# A nanobody against Mediator subunit 22 from Trichoplax: side-chain swaps at a helical surface

The surface covered here is helical and strongly mixed in character: a stretch rich in lysine, arginine and aspartate lies beside a greasier patch containing methionine, tyrosine and valine. It belongs to Mediator of RNA polymerase II transcription subunit 22 from Trichoplax, part of the complex that relays signals from transcription factors to the polymerase. The binder is a nanobody, a single antibody domain that grips its target mainly through three loops, CDR1 to CDR3. All structures and outcomes below are computed judgments of interface quality; no experiment stands behind them.

Target sequence: MSPVGGEQQSRLQEINSKNYLRRVKDDVKSILDNFTSILSASKVKEESQLNGSAQSVMDRYEMHVRSSNITRAAESLVQLIDELKESLILDDFTSLNEANDAKRKQFEQYIQHSNSELQKIKHGIGQDLQQLETEYYNSAYK

Starting nanobody sequence: EVQLVESGGGVVQPGGSLRLSCVASRIIIEFYAMAWYRQTPGNQRDWLATIDWDGDTDYADSVKGRFTVSRDNAKNTVYLQMNSLRPEDTALYYCRDKFGEYWGQGTLVTVSS

Predicted starting complex, target first:
Amino acid sequence: MSPVGGEQQSRLQEINSKNYLRRVKDDVKSILDNFTSILSASKVKEESQLNGSAQSVMDRYEMHVRSSNITRAAESLVQLIDELKESLILDDFTSLNEANDAKRKQFEQYIQHSNSELQKIKHGIGQDLQQLETEYYNSAYK
Amino acid sequence: EVQLVESGGGVVQPGGSLRLSCVASRIIIEFYAMAWYRQTPGNQRDWLATIDWDGDTDYADSVKGRFTVSRDNAKNTVYLQMNSLRPEDTALYYCRDKFGEYWGQGTLVTVSS
């Protein structure tokens, strides 16, 4: 019996699985936290218009960074999806893979749909960020 | 362009401690998830620790309990406190925005007697 070798391999697989879960959690947290902060900042804008221009510049910088954090987290999710698809190709559970073929196809469809939705969010945020930068530079000119 | 300058590396005996620093310019680290990595020759960079915009921290199992990440927003600096150092910890250490693509030069840590 060689349970140490089997347990070491199982722990390595668990560590790798934990890394993927951690990456997903980090990406989702970035999207939720930064998006929530952007929404909160836009609601407060009417009351804070009497604050100085230095605070307005800092608020715009924060919004830019938070939007960028969202976009980069979405890109990270796309990369993770690609890594998972490559792992499925290198499948080392042939019998299990055959039994779950329909589930695997469903999972691949979900990955493709999620990637499409994330790309739409990334594009929209990028356009909003570019528009905010343009408004900032035009405003600073005046 | 973001610049990240790692420092604080050196030669230390096993069981010793070091504190690494990462000074950032042209970004305000408070709004980023900042992470530490290390690399031994011939290997990929391994993630060690992260501190995010809320101050939440996370650690790789290999360093949990021995390493502590922290930051000082007033100095725009991220720290890695490394305790109970082992020869396996000998590596180049890097700091980076977790979602960024650019690496600094790193700071070398050598643990040997």

Residues are numbered sequentially along each chain shown, not by an antibody scheme.

In the starting model, the binder's CDR1 residues I28, F31 and Y32 cover the target's M58, Y61, E62 and V65. Its CDR2 aspartates D52, D54 and D56 pair with the target's K29, while W53 sits against S30 and D33. In CDR3, D97 pairs with the target's R72, K98 with D26, and F99 rests on S30, R72, A73 and S76. Each candidate below alters the running best, which is at first this starting design.

## R26I, W53L and D54W

This candidate combines one CDR1 swap with two in CDR2. R26 only grazes the target's Y61. W53 packs against S30 and D33 and hydrogen-bonds to D33; D54 forms a salt bridge with K29 but also lies near the like-charged D33.

The candidate comes out behind in the prediction, and the running best stands. The model no longer places these residues with confidence, so there are no new contacts to read. Losing the D54 charge that pairs with K29 may contribute, but the three swaps cannot be separated.

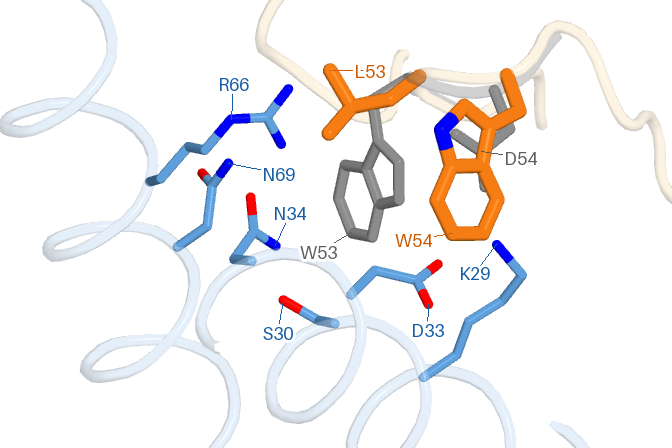
W53L and D54W laid onto the earlier design's pose, with old side chains gray, new ones orange and target residues, including K29, S30 and D33, blue. Only one of the repeated predictions is pictured each time, with dashes for its possible hydrogen bonds; the text goes by what most predictions agree on, which may be fewer bonds.

## F31N, D54N and D97H

F31 packs on the target's Y61, E62 and V65, and its backbone hydrogen-bonds to N69. D54 pairs with K29 near D33, and D97 forms a salt bridge with R72. The candidate replaces an aromatic ring with a small polar group and removes two negative charges.

It is a poorer predicted binder than the running best, which is kept. No reliable placement emerges for the new side chains. The likely cost is lost greasy surface and lost charge pairing, in shares that this trio leaves open.

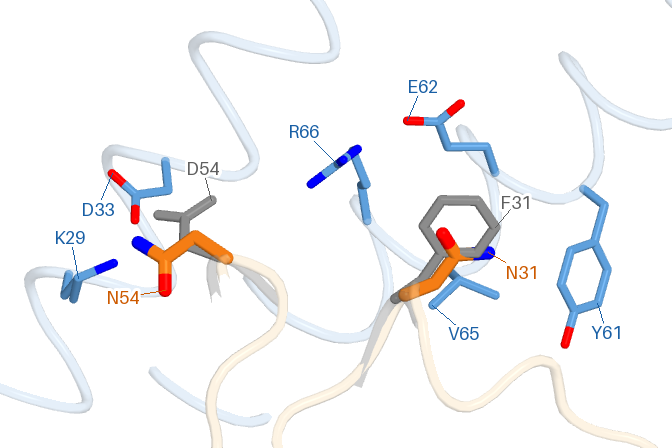
F31N and D54N laid onto the earlier design's pose, with target residues including K29, D33, Y61 and V65.

## I27F, F31Y and D52Y

Three swaps bring in aromatic side chains. I27 makes only slight contact with the target's Y61, F31 covers Y61, E62 and V65, and D52 forms a salt bridge with K29.

The modelled interface deteriorates, so nothing is carried forward. The new residues cannot be positioned with confidence. D52Y gives up a negative charge facing a lysine, a plausible part of the loss, though F31Y or I27F could matter as much.

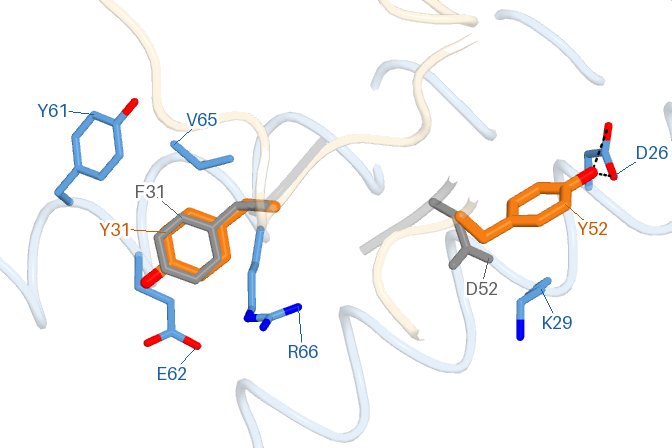
F31Y and D52Y, with target residues including K29, Y61, E62 and V65.

## F31L, K98E and G100S

F31 is again the aromatic contact with Y61, E62 and V65. K98 packs on the target's D26 and forms a salt bridge with it, despite the like charge of nearby R22. G100 barely meets R72.

Taken together, the swaps are predicted to be harmful, and the running best is unchanged. The pose is too uncertain to supply new contacts. K98E would set a negative charge near D26, which probably repels it; F31L and G100S are not tested separately here.

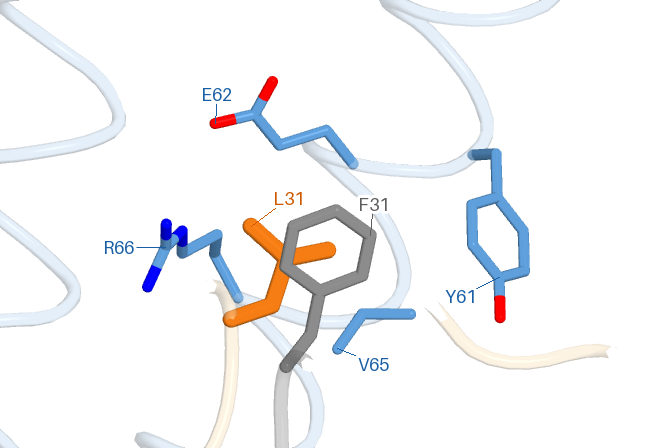
F31L, with target residues Y61, E62, V65 and R66.

## F99Y

This single swap adds a hydroxyl to an aromatic side chain in CDR3. F99 packs on the target's S30, R72, A73 and S76.

The candidate comes out behind in the prediction, and F99 stays. The model gives Y99 no trustworthy position, and the contacts offer no clear reason: the ring is retained, and polar partners are nearby.

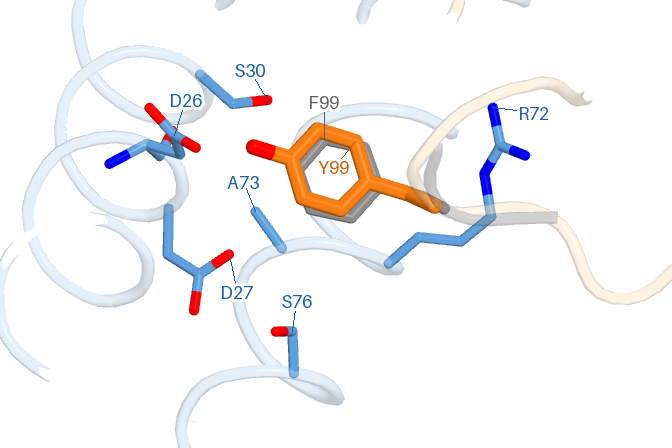
F99Y laid onto the earlier design's pose, with target residues including D27, S30, R72 and A73.

## K98R

The swap exchanges one positively charged side chain for another. K98 packs on and pairs with the target's D26, with R22 close by as an unfavorable like charge.

The modelled interface improves, and R98 is carried forward. It now forms salt bridges with both D26 and D27. Arginine's larger charged group probably lets it serve two acidic neighbors at once.

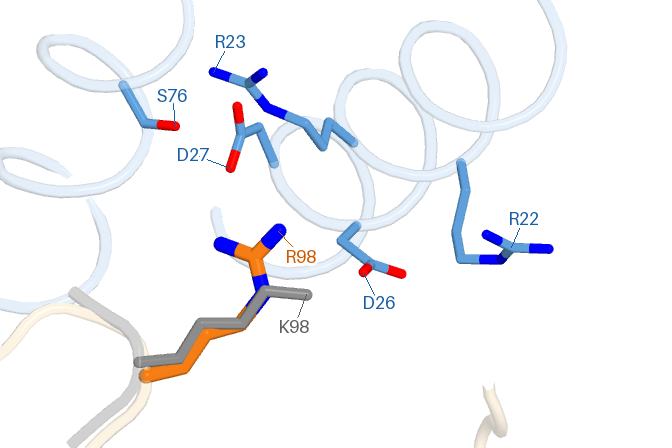
K98R, with target residues including R22, D26 and D27.

## D58Y

D58, in CDR2, lies near the target's D26, another negative charge. The swap replaces it with a large, neutral aromatic residue.

The prediction turns sharply against this candidate, a far poorer predicted binder, and D58 remains. Y58 has no confident placement. Removing a like-charge clash might have been expected to help, so the listed contacts do not explain the loss; tyrosine's extra bulk is one possible cause.

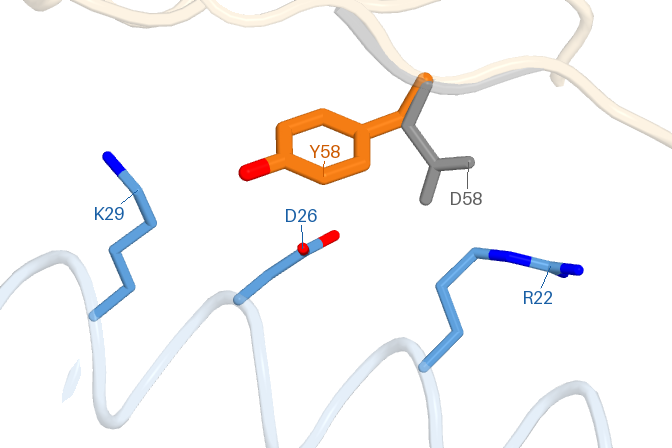
D58Y laid onto the earlier design's pose, with target residues R22, D26 and K29.

## F99Y beside R98

The earlier CDR3 swap returns, now with arginine next door. In the running best, F99 packs on the target's R72, A73 and S76.

This time the modelled interface improves greatly, and Y99 is carried forward. Y99 hydrogen-bonds to D27, packs on S30, R72, A73 and S76, and makes a backbone hydrogen bond to R72. Elsewhere, W53 gains packing on N69. The hydroxyl probably adds a polar contact while the ring keeps its packing. Since the same swap falls behind beside K98, its predicted value appears to depend on context.

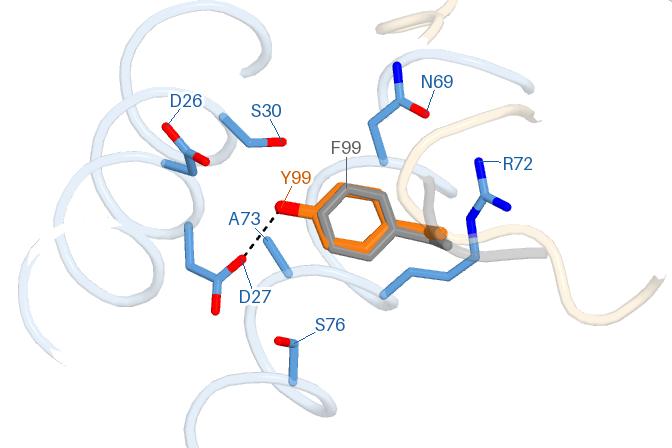
F99Y beside R98, with target residues including D27, S30, R72 and A73.

## Y99P

The same position now receives proline. Y99 supplies the hydrogen bond to D27, packing on S30, R72, A73 and S76, and a backbone hydrogen bond to R72.

The swap is predicted to be severely harmful, and Y99 stays. P99 cannot be placed reliably. Proline has neither an aromatic ring nor a hydroxyl, so it probably cannot replace what tyrosine offers here.

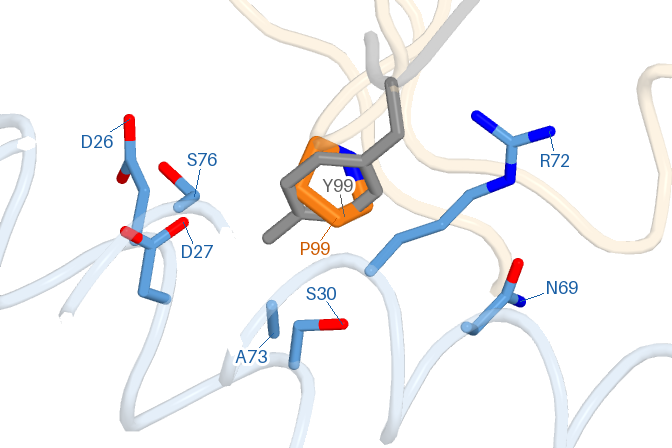
Y99P, with target residues including D27, S30, R72 and A73.

## Y32H

In CDR1, Y32 packs on the target's V65. Histidine is also aromatic, but smaller and more polar.

The candidate is a poorer predicted binder, and Y32 is retained. H32 still packs on V65, yet two contacts vanish elsewhere: W53 on N69, and the salt bridge between D97 and R72. Histidine's polarity may suit valine less well, although why the distant contacts fail is unclear.

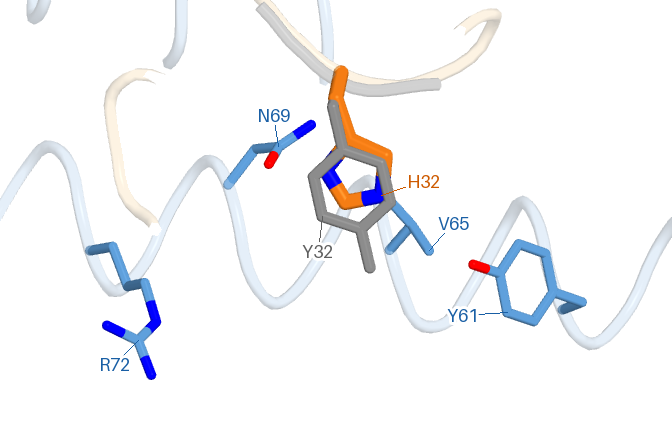
Y32H, with target residues Y61, V65, N69 and R72.

## I28N, D52F and R98F

This candidate touches all three loops. I28 packs on the target's M58 and Y61, with a backbone hydrogen bond to Y61. D52 pairs with K29 while lying near D33, and R98 packs on D26.

The modelled interface deteriorates badly, and all three swaps are dropped. None of the new residues has a dependable position. Two charged side chains facing oppositely charged residues are gone, a likely cost, but the trio alone does not show which swap hurts most.

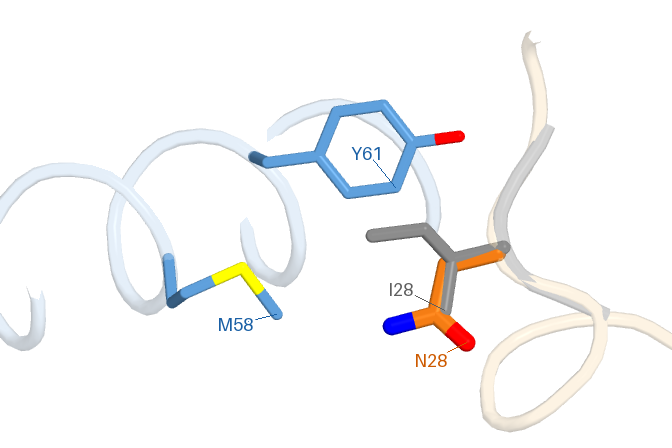
I28N laid onto the earlier design's pose, with target residues M58 and Y61.

## G100L

G100, in CDR3, only brushes the target's R72. Leucine adds a greasy side chain where glycine has none.

The candidate falls far behind in the prediction, and G100 stays. L100 has no confident placement. Its added size is the likeliest problem at this spot.

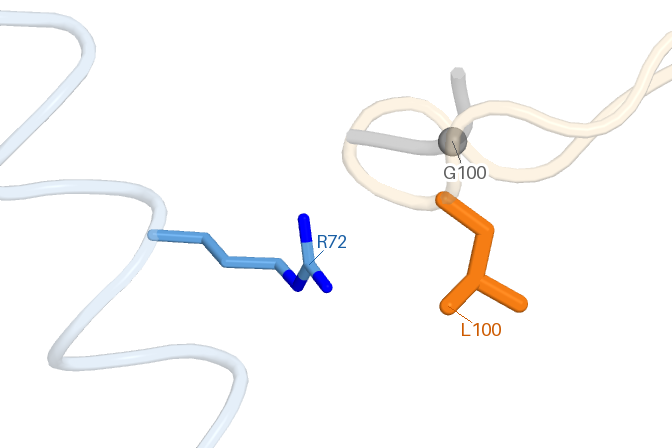
G100L, with target residue R72.

## I28N

One swap from the earlier trio is now isolated. I28 packs on the target's M58 and Y61 and makes a backbone hydrogen bond to Y61.

Alone, the swap is still predicted to be strongly harmful, and I28 is kept. N28 packs only on Y61; the M58 contact and the backbone hydrogen bond disappear, as does W53's packing on N69. A small polar side chain probably suits this greasy patch poorly.

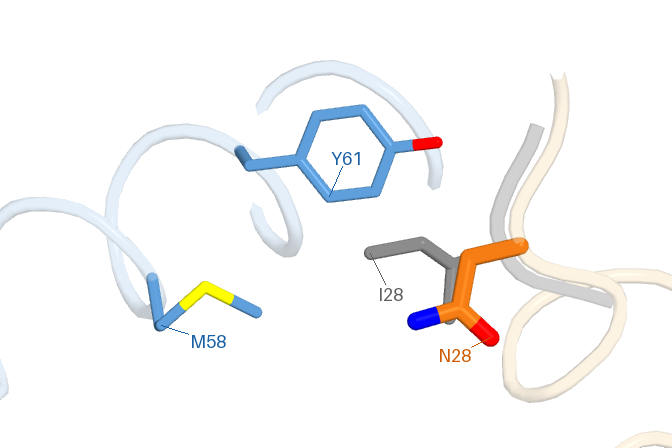
I28N, with target residues M58 and Y61.

## G100K

Position 100 now receives a long, positively charged side chain in place of glycine, which barely reaches the target's R72.

The result is a far poorer predicted binder, and G100 remains. K100 touches R72 no more than glycine does, while D97 loses its salt bridge with R72 and W53 its packing on N69. A second positive charge beside R72 is probably unwelcome.

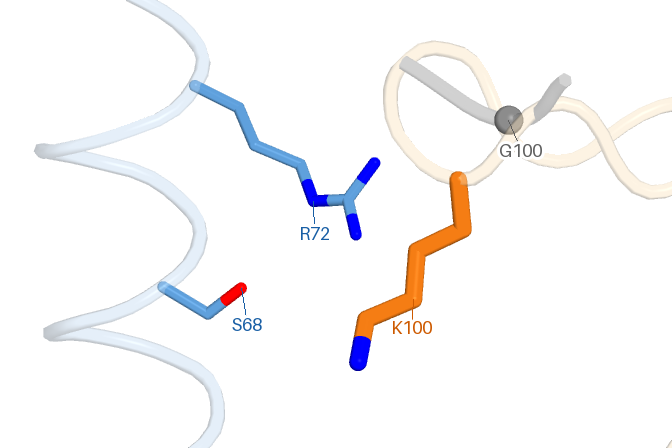
G100K, with target residues S68 and R72.

## I28M, D97E and G100S

Three conservative swaps arrive together. I28 packs on M58 and Y61 with its backbone hydrogen bond to Y61, D97 pairs with R72, and G100 lightly touches R72.

The candidate comes out ahead in the prediction, and all three swaps are carried forward. M28, E97 and S100 keep the contacts of the residues they replace. R98 gains a hydrogen bond to the backbone of D26, while W53 loses its packing on N69 and Y99 its backbone hydrogen bond to R72. This mixed exchange does not fully explain the gain, and no single swap can be credited.

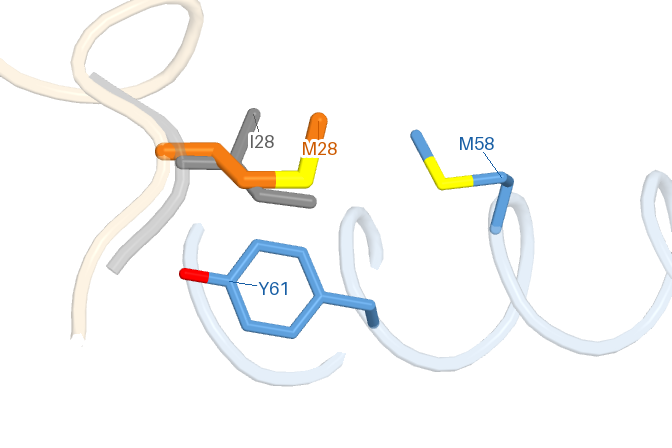
I28M, with target residues M58 and Y61.

## The overall best design

The last candidate is the overall best, predicted to be far better than the starting design. It carries I28M, D97E, K98R, F99Y and G100S.

Final nanobody sequence: EVQLVESGGGVVQPGGSLRLSCVASRIMIEFYAMAWYRQTPGNQRDWLATIDWDGDTDYADSVKGRFTVSRDNAKNTVYLQMNSLRPEDTALYYCRERYSEYWGQGTLVTVSS

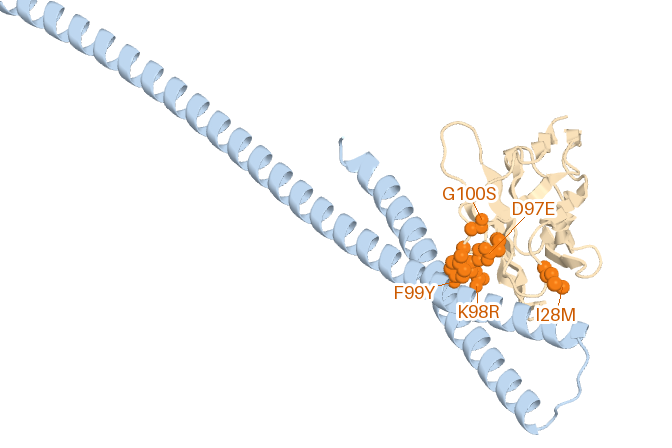
The whole final complex, with the target pale blue, the binder pale orange and the side chains that differ from the start shown as orange spheres.

## What this target wants from a binder

The predictions favor a greasy side chain at binder position 28, against the target's M58 and Y61: isoleucine and methionine both serve, while asparagine alone is strongly disfavored. Nearby, F31 covers M58, Y61, E62 and V65 in the final model. Its replacements with asparagine, tyrosine and leucine all fall behind, but always alongside other swaps. Y32 is favored over histidine against V65.

CDR3 appears to carry much of the gain. Position 98 favors arginine, facing D26 and, in the final model, S30. Position 99 favors tyrosine beside that arginine, where it reaches D27 and S30 and packs on R72, A73 and S76; proline is strongly disfavored. Position 97 favors a negative charge facing R72, with aspartate and glutamate both workable. Position 100 favors a small residue: leucine and lysine are strongly disfavored, while serine appears in one losing trio and one winning trio.

In CDR2, negative charges suit the target's lysines. D58 pairs with K25 in the final model, and its swap to tyrosine is strongly disfavored. D52 and D56 pair with K29, but D52 is tested only in combinations and D56 not at all. W53, which packs on S30, D33 and N34, and D54 are likewise altered only in groups, so keeping them is the cautious choice. The predictions advise against polar replacements at position 28, bulk at position 100, and discarding negative charges that face lysine or arginine.